# A nanobody against a bacterial fluoroacetyl-CoA-specific thioesterase-like domain-containing protein

Target: MSTTNRIAPGLEGRLERVVDDRLITMHVGGRGVFATPAMIGLMEGASHKSVEDLLPEGHTTVGYEVHVRHLAPAAPGSTIVVTSRLTDVKGNKLYFDVACHQGELLLGSGTHKRAIVPADF

Starting nanobody, numbered sequentially: DVQLVESGGGLVQPGGSLRLSCAASGDLSIFNILGWYRQAPGKQRELVATIFDNGITFYADSVKGRFTISRDNAKNTVYLQMNSLRPEDTAVYYCNAINIQSRSPKDDYWGQGTLVTVSS

This is the structural model for those sequences.
Amino acid sequence: MSTTNRIAPGLEGRLERVVDDRLITMHVGGRGVFATPAMIGLMEGASHKSVEDLLPEGHTTVGYEVHVRHLAPAAPGSTIVVTSRLTDVKGNKLYFDVACHQGELLLGSGTHKRAIVPADF
Amino acid sequence: DVQLVESGGGLVQPGGSLRLSCAASGDLSIFNILGWYRQAPGKQRELVATIFDNGITFYADSVKGRFTISRDNAKNTVYLQMNSLRPEDTAVYYCNAINIQSRSPKDDYWGQGTLVTVSS
């Protein structure tokens, strides 16, 4: 089964970014590093984007849970890839595995939950 | 392949009630998301109410407290109970059913619509 055109387990999302000023934290001094909140935001973004065009008319998703560990740093200028994979659908709830890599290096991973809700709230 | 047929529309005075039905030609229980939409003349189609297979419902602000969506899988029917009707509720009402886990591309099932006219 190669199709992922419906909201079913196995549906994937992907975002690729270069770590720039918008994605770093300067808490550590120097030129900074890829920030945990930025990684989480991209994980949410990938998950949202993977389903948004497949939703019923007049609906969107909102995130309500993130369980993620940031396992390794990435320097400014690094290319990072965030992925999501839908693992379950229960009513209006969507469950994702999420990960972020720099090449083969795992930078972070975890789970994310979104709910299907009417748009214009 | 499933067909949806709405019924129960008609002319009603302000403050009246109508119950819309949407009968499915197949097993309604395979759909995760059922909804009622409406389109008034010259307006874009808008979502009125949604019911999910876990029983969670949502309503447009304009109909909250007045409209109730429900489903009866044994009868393969989804309903919209419309109370306290207002002239601005005048529209063609459509039911919609989706199995979001279906592998069939663009299989949004829509009925043909039923006209509701609320006239003073």

Every structure and effect on binding described here comes from computation, not experiment.

## CDR2 and CDR3

Problem: How does the starting nanobody respond to p.Thr50Val, p.Phe58Met and p.Asn99His?

Solution: It is predicted to bind far more weakly, with no reliable pose. The binder's Thr50 originally hydrogen-bonds to target His59, which valine's side chain cannot do, and Phe58 rests on target Val117, Pro118 and Phe121. Either change could matter.

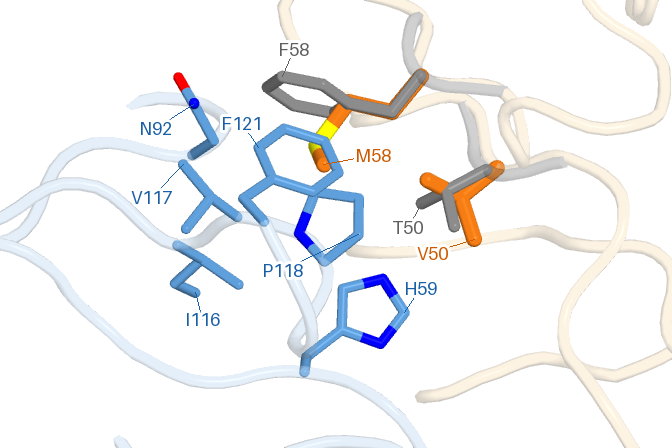
Overlay of p.Phe58Met and p.Thr50Val near target His59 and Phe121, with old side chains gray, new ones orange and target residues blue. In every panel, a dashed line is a polar contact in that particular model; only those that persist from model to model count as bonds in the text.

Problem: What does p.Asp108Arg do in CDR3?

Solution: It is predicted to strengthen binding, and this design becomes the current lead. Aspartate only grazes target Arg6, whereas arginine hydrogen-bonds to the backbone of target Leu54, probably helped by its longer reach.

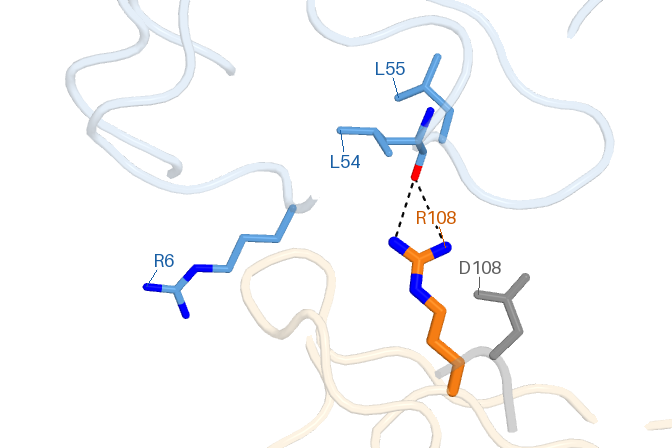
p.Asp108Arg beside target Arg6, Leu54 and Leu55.

Problem: What follows from p.Asp53Lys, p.Phe58Trp and p.Tyr59Ile in CDR2?

Solution: The trio is predicted to be severely damaging, and no dependable pose emerges. Reversing the charge of binder Asp53 may cost its hydrogen bond to the target's Gly91 backbone, and tryptophan may crowd the site Phe58 fills.

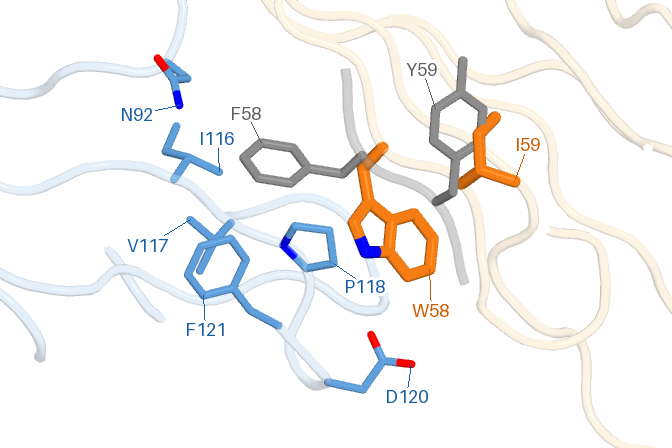
p.Phe58Trp and p.Tyr59Ile near target Val117, Pro118 and Phe121.

Problem: How does the current lead fare with p.Ile100Pro?

Solution: The mutation is predicted to weaken binding. Isoleucine packs against target Ile7 and Pro56 and forms a backbone hydrogen bond with the former. Proline touches only target Arg6; its lack of a backbone NH may explain the missing bond.

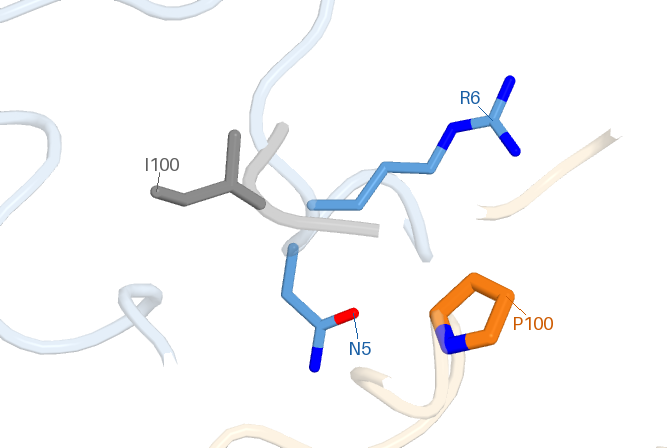
Overlay of p.Ile100Pro beside target Asn5 and Arg6.

Problem: What happens with p.Thr50Asn, p.Phe52Ser and p.Ile98Val?

Solution: Much weaker binding is predicted, and the pose is uncertain. In the current lead, these positions meet target His59, Asn92 and Ile116, and Pro56, respectively. Shrinking two hydrophobic side chains plausibly removes packing, though the effects cannot be separated.

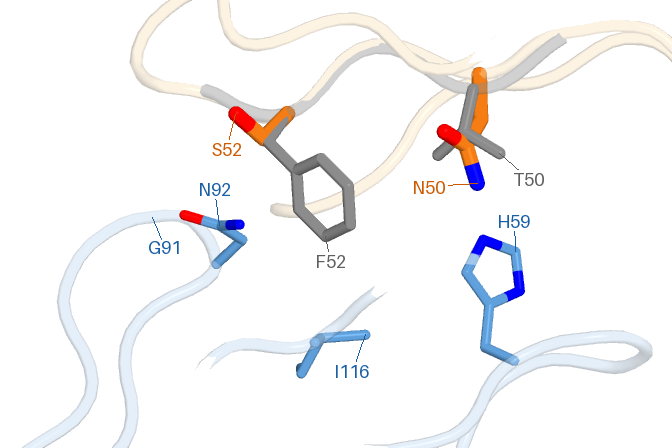
Overlay of p.Thr50Asn and p.Phe52Ser near target His59, Asn92 and Ile116.

## The loops facing the target's two ends

Problem: What comes of p.Ile30Asn, p.Ile98Pro and p.Pro105Arg?

Solution: This design is predicted to bind far more tightly and becomes the current lead. The pose shifts. Where binder Ile98 touched only target Pro56, proline also packs against target Asn5 and Ile7 and makes a backbone hydrogen bond to Asn5. Binder Ser29, Phe31 and Asn32 gain contacts with target Asn5 or Arg6, while binder Ile100 leaves target Ile7. The new Asn30 and Arg105 merely brush the target.

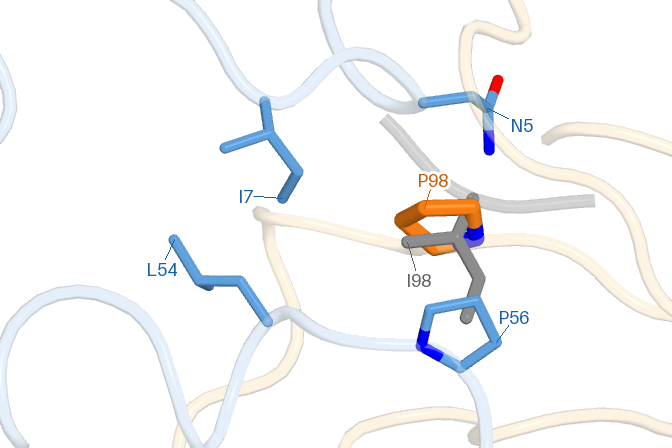
Overlay of p.Ile98Pro among target Asn5, Ile7, Leu54 and Pro56.

Problem: What is the effect of p.Phe58Val, p.Gln101Thr and p.Ser102Val?

Solution: Together they are predicted to weaken binding sharply, leaving no trustworthy pose. Valine may be too small to replace the ring against target Val117, Pro118 and Phe121, but binder Gln101's contact with target Thr4 is also at stake.

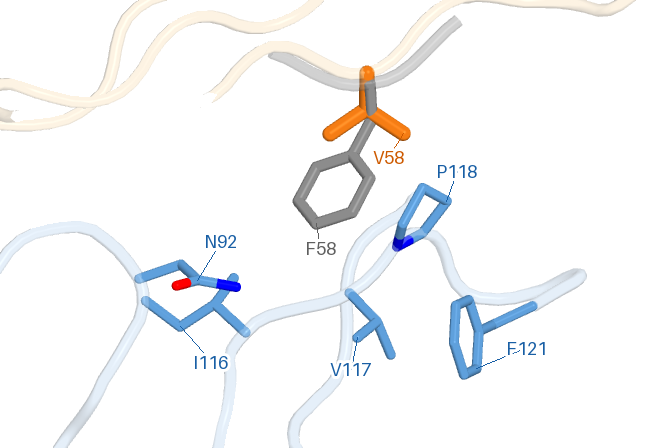
p.Phe58Val near target Val117, Pro118 and Phe121.

Problem: How do p.Phe58Tyr, p.Ala97Gly and p.Asp107Asn affect the current lead?

Solution: They are predicted to be advantageous, and all are carried forward. Tyrosine keeps phenylalanine's packing and adds hydrogen bonds to target Asn92 and the Ile116 backbone, although binder Ile33 loses touch with Ile116. Binder position 97 still just skims target Pro56, and 107 makes no lasting contact. The hydroxyl is a likely contributor, but is not tested alone.

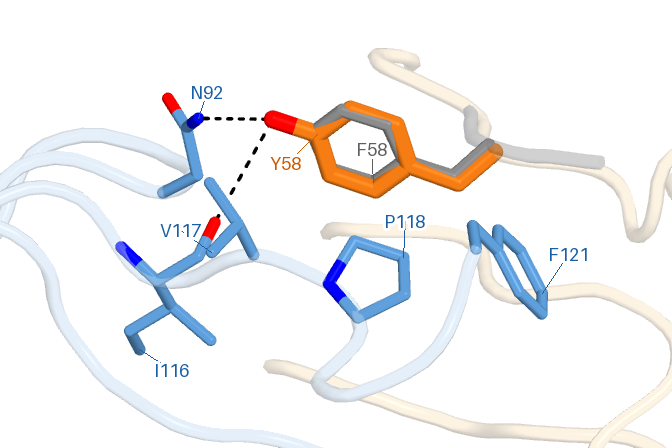
p.Phe58Tyr among target Asn92, Ile116, Val117, Pro118 and Phe121.

Problem: Where do p.Asn32Gln, p.Asp53Gly and p.Arg108Gly take the design?

Solution: Predicted binding is much weaker. Glycine removes the salt bridge that binder Asp53 now makes with target Arg6, along with Arg108's light contacts. Gln32 keeps the hydrogen bond to the target's Ile7 backbone but leaves Arg6. The pose shifts, and binder Ser29 and Phe31 lose their hold on the target's N-terminal loop.

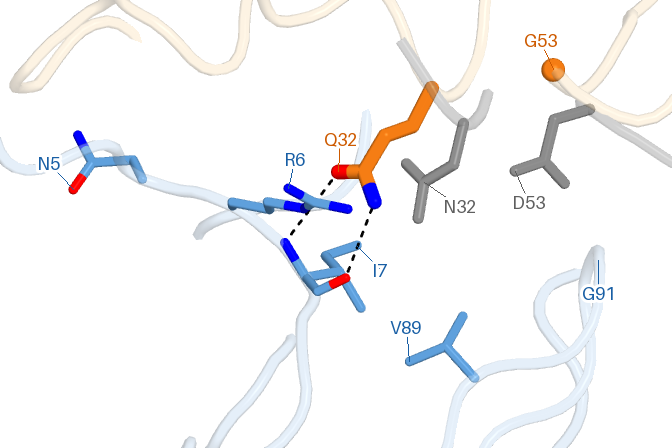
p.Asn32Gln and p.Asp53Gly near target Arg6, Ile7 and Gly91.

Problem: What if p.Pro98Ile restores the original CDR3 residue?

Solution: This single mutation is predicted to be highly damaging. Proline contacts target Asn5, Arg6, Ile7 and Pro56; isoleucine keeps only Pro56. The pose moves, and binder Ser29, Phe31 and Asn32 lose the contacts they gained earlier. Proline's rigid ring may therefore shape CDR3 so that the target's N-terminal loop can also settle against CDR1.

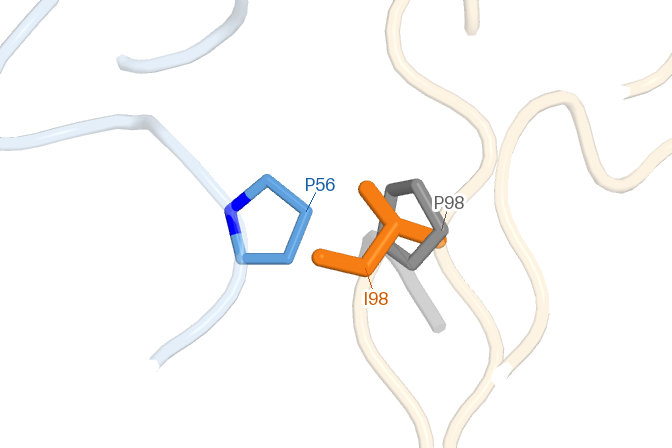
Overlay of p.Pro98Ile beside target Pro56.

## CDR1 and the contacts around it

Problem: What results from p.Asn32Asp, p.Tyr58Phe and p.Ile100Leu?

Solution: The design is predicted to bind much more weakly. Asp32, lacking asparagine's side-chain donor, no longer bonds to target Ile7. Phe58 gives up the hydrogen bonds to target Asn92 and Ile116. Leu100 loses isoleucine's backbone bond with target Thr4 and its packing on Thr4 and Leu54. Any of these could contribute.

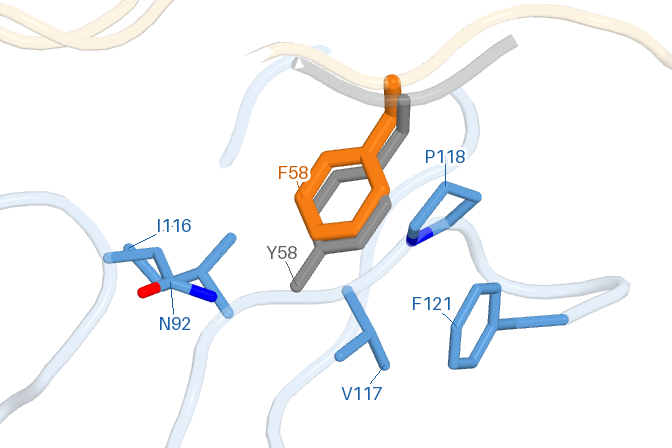
p.Tyr58Phe near target Asn92, Ile116, Pro118 and Phe121.

Problem: How do p.Phe31Tyr, p.Asn32Glu and p.Arg108Leu play out?

Solution: They are predicted to weaken binding greatly. Glu32 forms a salt bridge with target Arg6, but its predecessor's bond to target Ile7 disappears, as do the bonds from binder Asp53 and Ser29 to Arg6. Tyr31 leaves target Asn5, and Leu108 makes no stable contact. The new charge pair seems to replace an existing one.

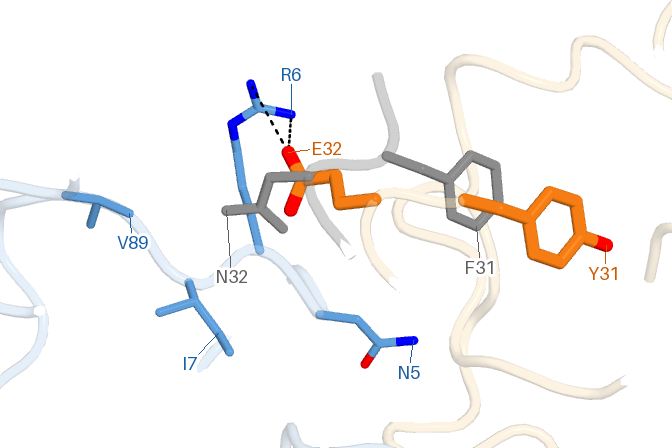
p.Asn32Glu and p.Phe31Tyr near target Asn5, Arg6 and Ile7.

## Side chains across the three loops

Problem: What does p.Phe52Gln do in CDR2?

Solution: A large loss of binding is predicted, with no credible pose. Phenylalanine lies against target Gly91, Asn92 and Ile116, and flexible, polar glutamine probably cannot replace its flat hydrophobic face.

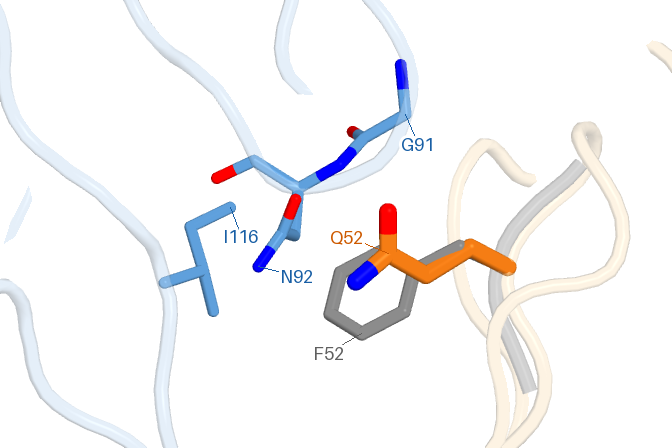
Overlay of p.Phe52Gln near target Gly91, Asn92 and Ile116.

Problem: What about p.Tyr58Leu, p.Gly97Asn and p.Arg105Thr?

Solution: The combination is predicted to be very damaging, and its pose is unresolved. Leucine offers neither the ring that meets target Pro118 and Phe121 nor the hydroxyl suited to target Asn92. Binder Gly97 and Arg105 make only glancing contacts, but changing them could reshape CDR3.

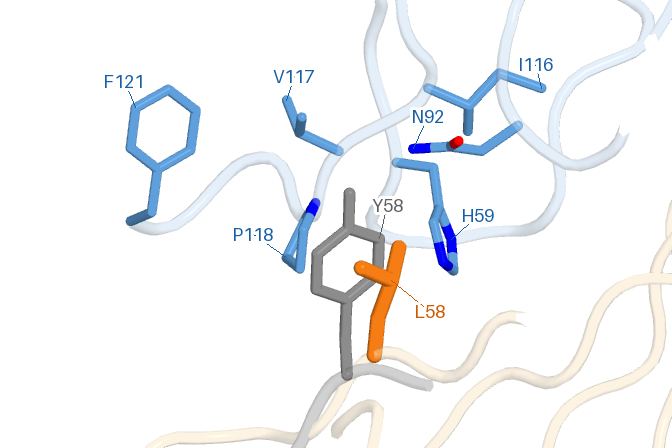
p.Tyr58Leu near target Asn92, Pro118 and Phe121.

Problem: How does the interface respond to p.Gln101Asn?

Solution: The mutation is predicted to be tolerated, with essentially no change, and the current lead stays. Glutamine packs against target Thr4 while the shorter asparagine hardly reaches it, suggesting that this contact contributes little.

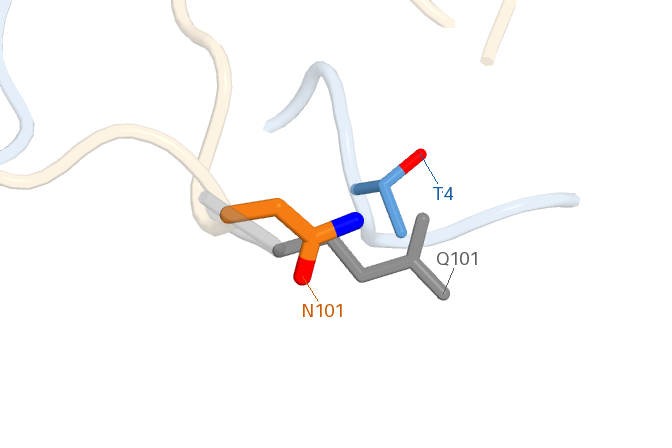
p.Gln101Asn beside target Thr4.

Problem: What is the outcome of p.Ser29Asp, p.Ile33Phe and p.Arg108Asn?

Solution: Binding is predicted to weaken substantially. Asp29 keeps its backbone bond to target Arg6, and Asn108 makes only faint contacts. Phe33 extends beyond target Pro56 to Leu55, His59 and Ile116, yet binder Tyr58 loses its bond to Ile116 and binder Pro98 its packing on target Asn5. The bulkier ring may displace better contacts, though it is not tested alone.

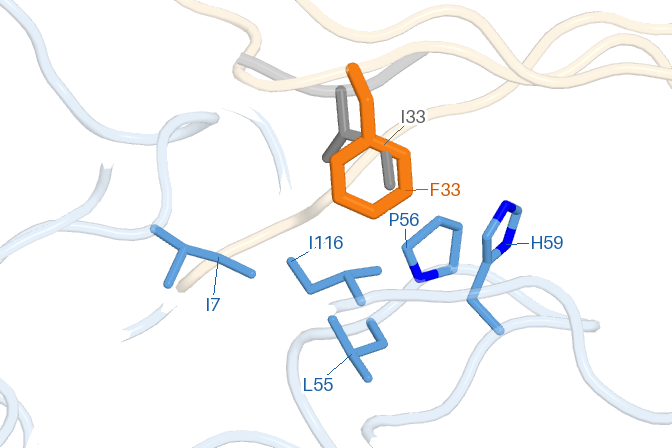
p.Ile33Phe among target Leu55, Pro56, His59 and Ile116.

## What the predictions favor

The best design carries p.Ile30Asn, p.Phe58Tyr, p.Ala97Gly, p.Ile98Pro, p.Pro105Arg, p.Asp107Asn and p.Asp108Arg. It is predicted to bind far more tightly than the starting nanobody, with a confidently modelled interface.

Final sequence: DVQLVESGGGLVQPGGSLRLSCAASGDLSNFNILGWYRQAPGKQRELVATIFDNGITYYADSVKGRFTISRDNAKNTVYLQMNSLRPEDTAVYYCNGPNIQSRSRKNRYWGQGTLVTVSS

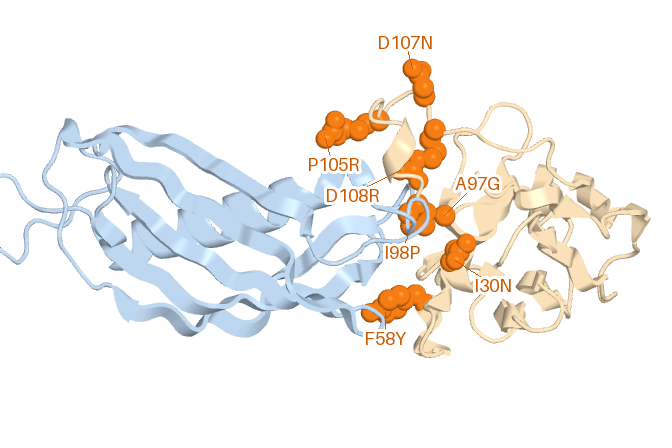
The final complex, with the target pale blue, the binder pale orange and mutated side chains as orange spheres.

At the target's N-terminal loop, the predictions favor proline at binder position 98, supported by Ser29, Phe31, the amide of Asn32 and the backbone of Ile100. The binder's acidic Asp53 pairs with target Arg6.

On the other side, they favor aromatic rings: binder Phe52 against target Gly91, Asn92 and Ile116, and binder Tyr58 against target Val117, Pro118 and Phe121, with its hydroxyl available for hydrogen bonding. Between these patches, binder Thr50 bonds to target His59, and framework Tyr37 and Arg45 hold target Glu57. Arginine is preferred to aspartate at binder position 108, although its final contacts are faint, and position 101 accepts either amide.

The clearest changes to avoid are Ile98, Gln52 and, at least in the earlier pose, Pro100. Non-aromatic residues or tryptophan at binder position 58, acids at 32 and added bulk at 33 also fare poorly in the predictions, though only in combination with other mutations.